# Reshaping a helical minibinder for an RxLR effector protein

The target is a sequence from Bacillales, annotated as an RxLR effector protein.

Target: MIITSLASVLLFTGIQPQVTHANMKPSSTNAVIKSNAQAGKALVDVLRNENISKEEWNRYVKDIKEQAAKEPTPRWKGAAIKKAMKFAVKHADTIPSQRVRDAVKKYGGKIINGIDNIEAYTWYGIARALTKAGVPDKYADLIADFLVQFVL

Starting design: SDAIDLILDFLEKLIIIALKNGAKPSAMRKAFLKFLKENGIKISEDTADEIQSAAMTYYQKLFIETGDKPTKEELEATKAKVREEIIKILNQ

Every structure here is a model, and every verdict on binding is computed rather than measured.

The starting design is a 92-residue minibinder that meets the target with three helices. Helix 1 lies against the target's L6, V9 and P17, and reaches A37 and W123. Helix 2 sets P25 among the target's W123, Y124, A127 and D141, while helix 3 runs past the target's T122, Y124 and R128. Each variant is built on, and compared with, the best design so far, called the template.

1. Mutant K13E+K34Q+Q60E; predicted target binding is greatly diminished. In the template, these positions rest on the target's L6, F12 and T122, respectively. The variant has no reliable placement. All three replacements make the binder more negative, but their effects cannot be separated here.

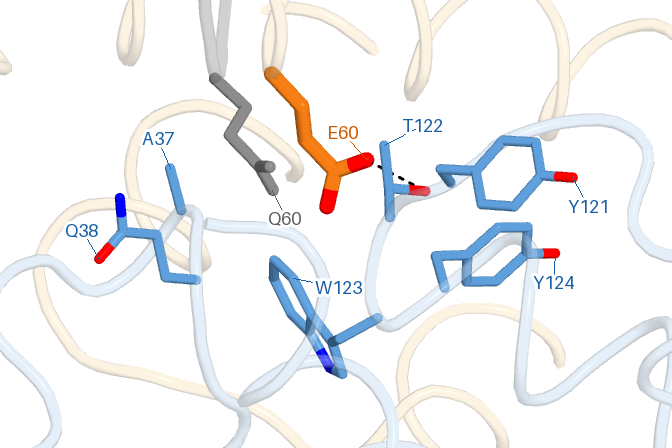
Q60E near the target's T122, W123 and Y124, with the old side chain gray, the new one orange and target residues blue. The close-ups each come from a single predicted structure, whose polar contacts are dashed; only those that persist from model to model count as bonds in the text.

2. The binder with K13A+L19V+A31P should bind the target far less avidly than the template. The original residues lean on the target's L6 (K13), A37 and W123 (L19), and T13 (A31), and no convincing complex emerges without them. Two side chains get shorter, and proline may disrupt helix 2.

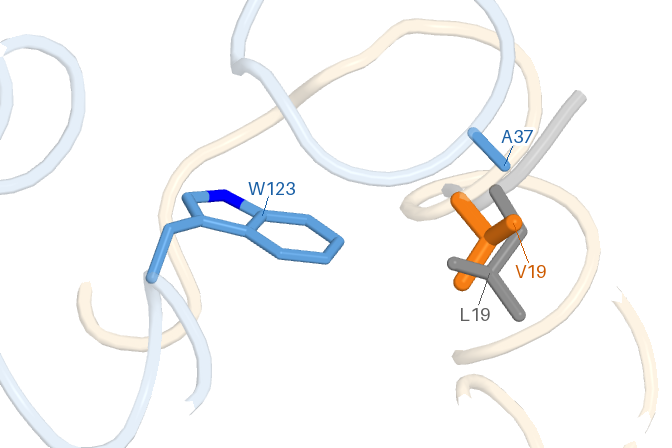
L19V laid onto the template's pose, beside the target's A37 and W123.

3. According to the prediction, N21E+E38Y makes the binder worse at holding the target. N21 sits against the target's P17, whereas glutamate only grazes the target's K41. Tyrosine at 38 gives up the hydrogen bond to the target's T4 and finds no lasting partner. The binder also shifts, so the cost may extend beyond these sites.

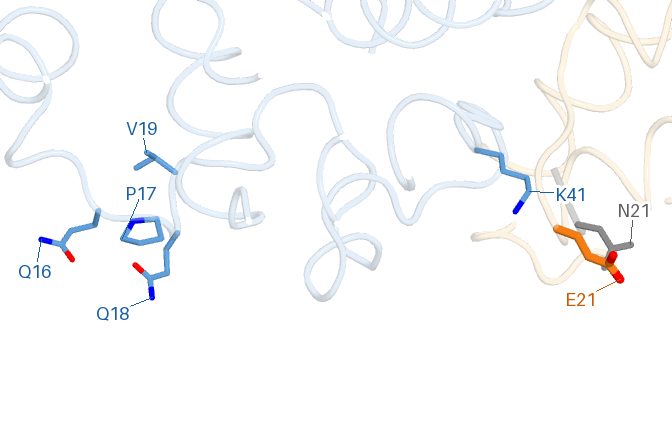
N21E with the target's P17, Q18 and K41.

4. K20R+R29K+D68W — predicted call: worse. Of the three, only R29 is well engaged, lying against the target's Y124 and R128 despite sharing the latter's charge. K20 has no stable partner, and the loop residue D68 just brushes the target's N36. The variant's position is uncertain, and contacts do not reveal the cause.

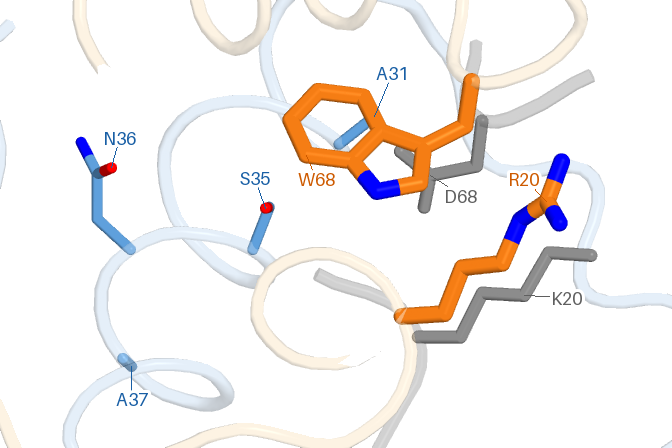
D68W and K20R with the target's S35, N36 and A37.

5. Applied to this binder, P25V+Q60S is predicted to be highly detrimental to binding the target. P25 nestles among the target's W123, Y124, A127 and D141, and Q60 reaches the target's T122. The model cannot place the variant with confidence. Proline's compact ring may suit both that hollow and the start of helix 2, although serine's short reach could also matter.

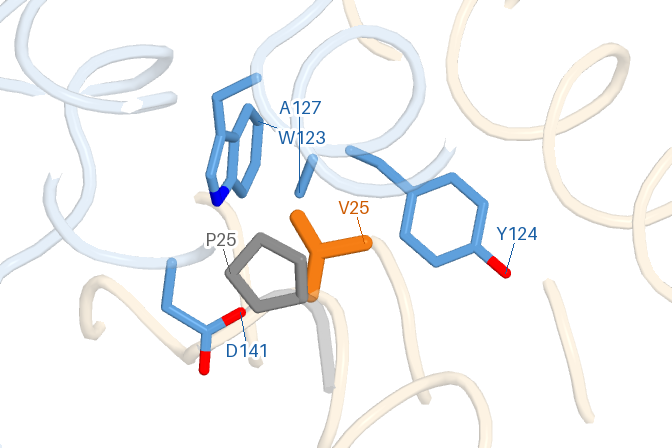
P25V laid onto the template's pose, among the target's W123, Y124, A127 and D141.

6. Mutant L14F+Q52A; modelled target binding is diminished. Alanine at 52 still touches the target's Y124 but cannot supply glutamine's hydrogen bond, a plausible cost. Phenylalanine at 14 loses leucine's faint contacts with the target's L6, L10 and I15. Elsewhere, the binder's D68 picks up the target's S35, while its K24 leaves the target's D141.

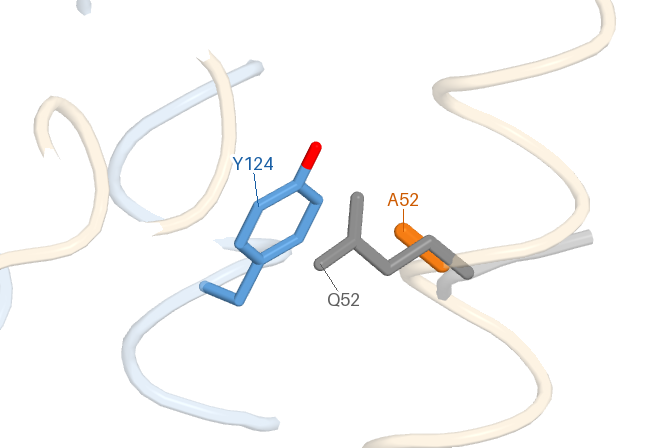
Q52A beside the target's Y124.

7. The binder with F10L+E38F+F63Y should bind the target much less avidly than the template. F10 covers the target's L6 and V9, E38 hydrogen-bonds to the target's T4, and F63 makes no regular contact. No dependable pose results. A smaller hydrophobic side chain at 10 and a lost polar bond at 38 are both possible explanations.

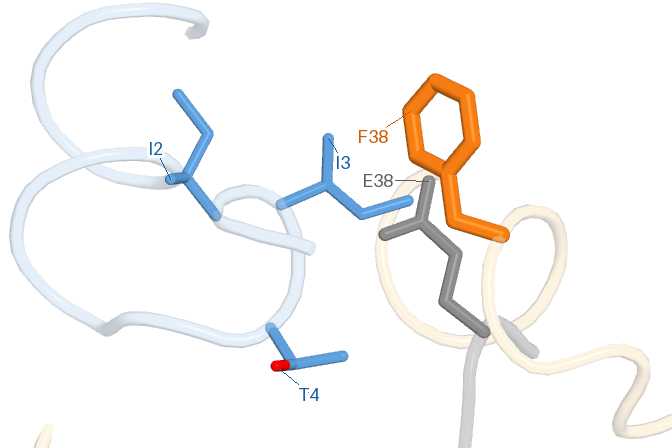
E38F near the target's I2, I3 and T4.

8. According to the prediction, N21G+S26R makes the binder far worse at holding the target. N21 touches the target's P17. S26 sits against the target's D137 and hydrogen-bonds to D141 through both backbone and side chain. Arginine might seem a match for two aspartates, yet the variant finds no clear pose. Its bulk may spoil a close fit, or glycine may loosen helix 1.

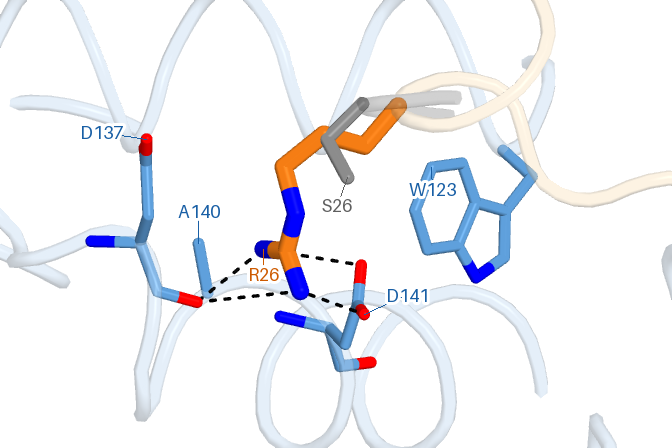
S26R with the target's D137 and D141.

9. G22R+K24F+S26E — predicted call: much worse. In the binder's loop, G22 skims the target's K41 and K24 lies against the target's D141. Again the model settles on no arrangement. The replacements probably stiffen the turn, and they remove a positive charge and add a negative one beside the target's aspartates. Both large replacements of S26 fare badly, though neither comes alone.

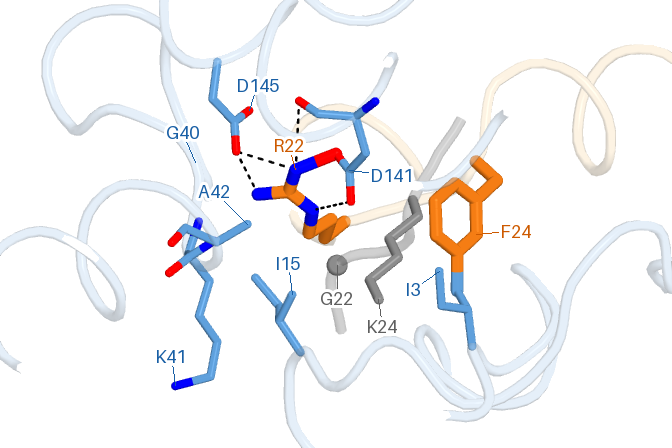
G22R and K24F with the target's K41, D141 and D145.

10. Applied to this binder, M28L+S53V+T57S is predicted to be beneficial for binding the target. Methionine at 28 touches only the target's Y124, while leucine also reaches I15 and W123. Position 53 stays on the target's Y124, now with a nonpolar side chain, and 57 still only skims the target's A120 and T122. The pose shifts, bringing the binder's A18 onto the target's W123 and its N21 onto the target's Q18. Better hydrophobic packing is a likely explanation, and all three replacements enter the template.

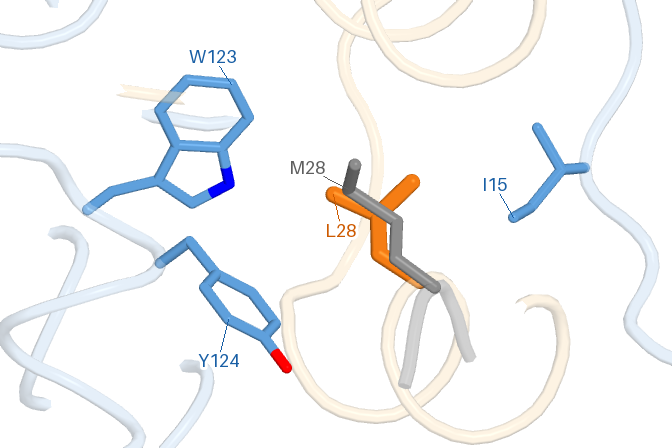
M28L among the target's I15, W123 and Y124.

11. Mutant Q60E+T71S; predicted target binding is greatly enhanced. Glutamine at 60 hydrogen-bonds to the target's N36 and touches T122. Glutamate lies against the target's T122 and W123 and hydrogen-bonds to the backbone of W123 and Y124. A carboxylate suits the exposed NH groups at the start of a helix, and position 71 has no steady contact either way, so Q60E is the likelier cause. The binder's I17 gains the target's L10, while its A18, L19 and A23 let go of the target's W123. Both replacements are carried forward. Q60E also appears in variant 1, so its companions or the earlier template may explain that result.

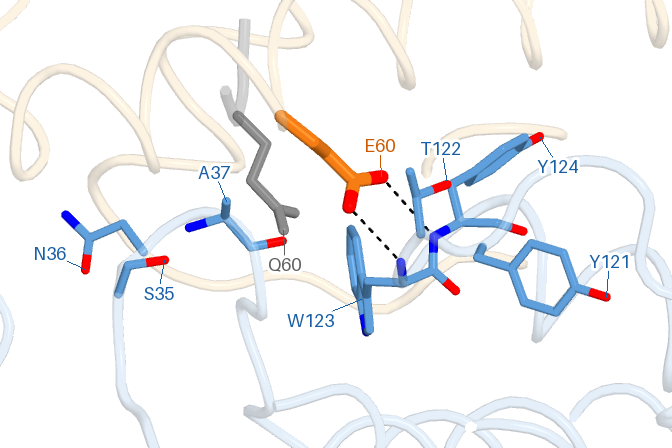
Q60E with the target's N36, T122, W123 and Y124.

12. The binder with K20H+N21S+N39M should bind the target less avidly than the template. Serine at 21 still hydrogen-bonds to the target's Q18 but loses asparagine's packing against P17 and Q18. Position 20 remains marginal, and methionine at 39 gains the target's I3. That gain apparently fails to offset wider losses: the binder's L14 leaves the target's L6, its A27 leaves T13, and its A23 loses a backbone hydrogen bond with A39.

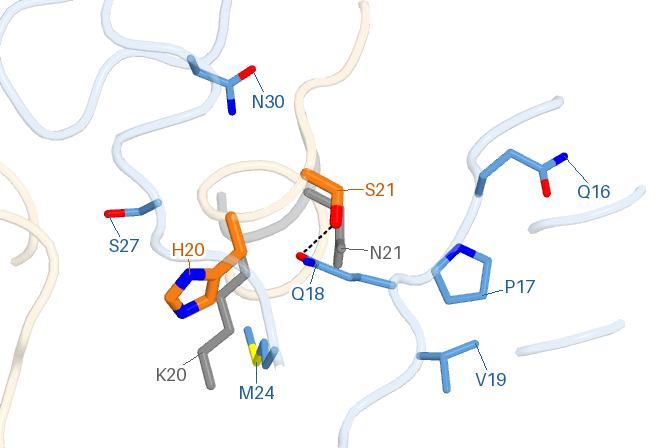
N21S and K20H with the target's P17, Q18 and N30.

13. According to the prediction, L19K+M56V makes the binder much worse at holding the target. Leucine at 19 rests on the target's N36 and A37, whereas lysine merely brushes the target's K34, a like charge. Methionine at 56 spans the target's W123 and Y124, but the shorter valine reaches only Y124. The binder's L14, A23 and A27 lose the same contacts as in variant 12, suggesting a broader loosening.

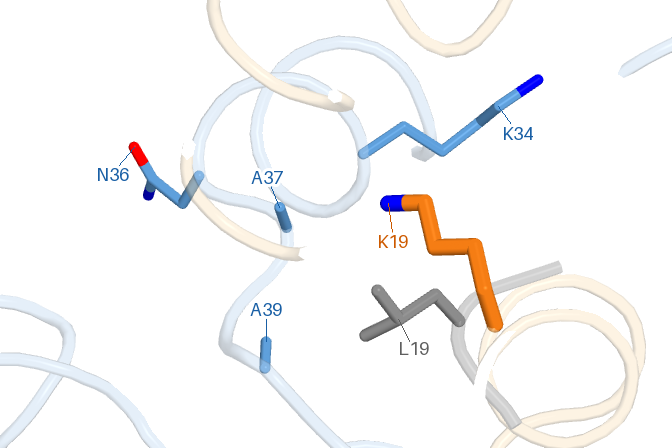
L19K with the target's K34, N36 and A37.

14. K34Q+D68G — predicted call: no real difference. The binder's K34 lies on the target's F12, and D68 now packs against the target's N36 and hydrogen-bonds to its backbone. Neither replacement keeps a steady contact, and the binder's A27 slips off the target's T13. These contacts therefore seem dispensable here. The template stays as it is.

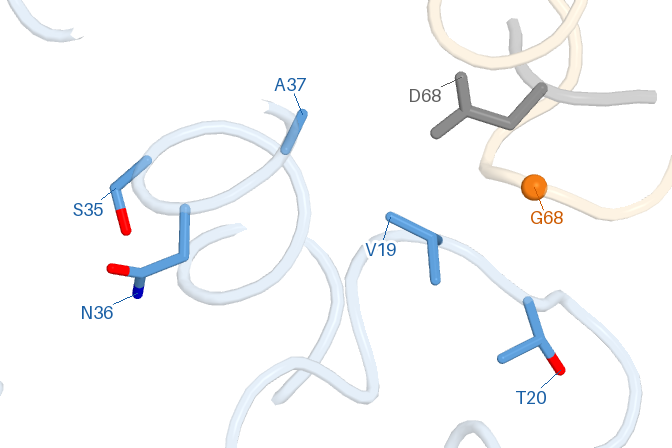
D68G near the target's S35, N36 and A37.

15. Applied to this binder, A27V+K34M+E60R is predicted to be severely detrimental to binding the target. A27 fits against the target's T13 and I15, K34 against F12, and E60 against the backbone of W123 and Y124. The variant has no trustworthy pose. Arginine cannot accept those hydrogen bonds as glutamate does, making E60R a leading suspect, although valine may also crowd position 27.

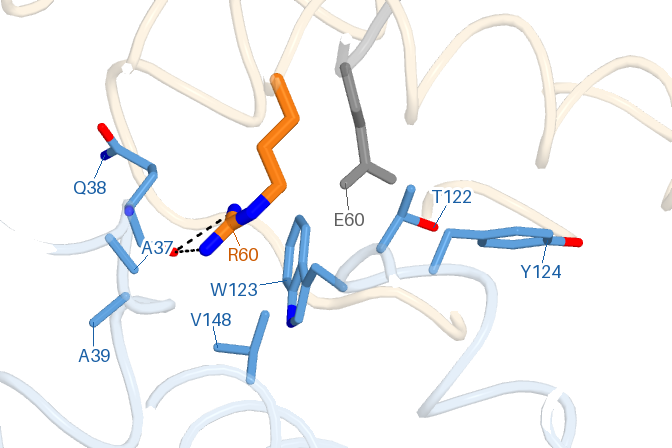
E60R with the target's T122, W123 and Y124.

The best design overall is variant 11, which carries M28L+S53V+T57S+Q60E+T71S. It has a confidently modelled interface and is predicted to bind far better than the starting design.

Final design: SDAIDLILDFLEKLIIIALKNGAKPSALRKAFLKFLKENGIKISEDTADEIQVAAMSYYEKLFIETGDKPSKEELEATKAKVREEIIKILNQ

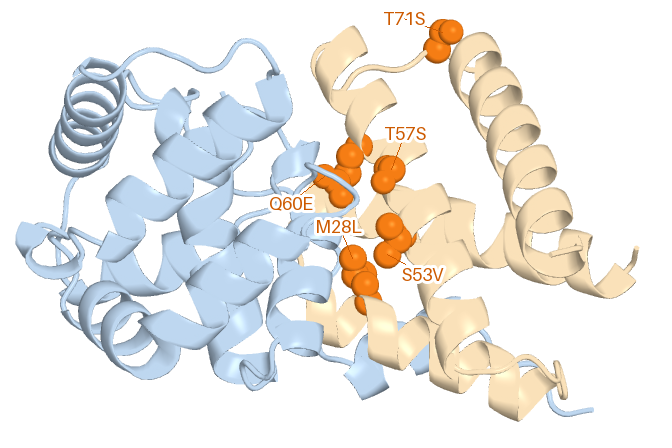
The final complex, with the target pale blue, the binder pale orange and side chains that differ from the start as orange spheres.

Because replacements always come in groups, lessons about single positions are inferences. The predictions favor a binder built around the target's W123 and Y124, with glutamate at 60 to meet their backbone. Around them, the binder's P25, L28, V53 and M56 provide nonpolar packing, and Q52 adds a hydrogen bond. A small hydrogen-bonding residue at 26 suits the target's D141, and the binder's D49, never varied, pairs with the target's R128.

On helix 1, the predictions favor keeping F10, K13 and L14 against the target's L6, leucine at 19 against N36 and A37, and asparagine at 21 against P17 and Q18. Binder positions 34 and 68 look more forgiving, at least toward glutamine and glycine. The changes to avoid are bulk at 26, a positive charge at 19 or 60, shorter side chains at 52 or 56, and proline in the middle of helix 2.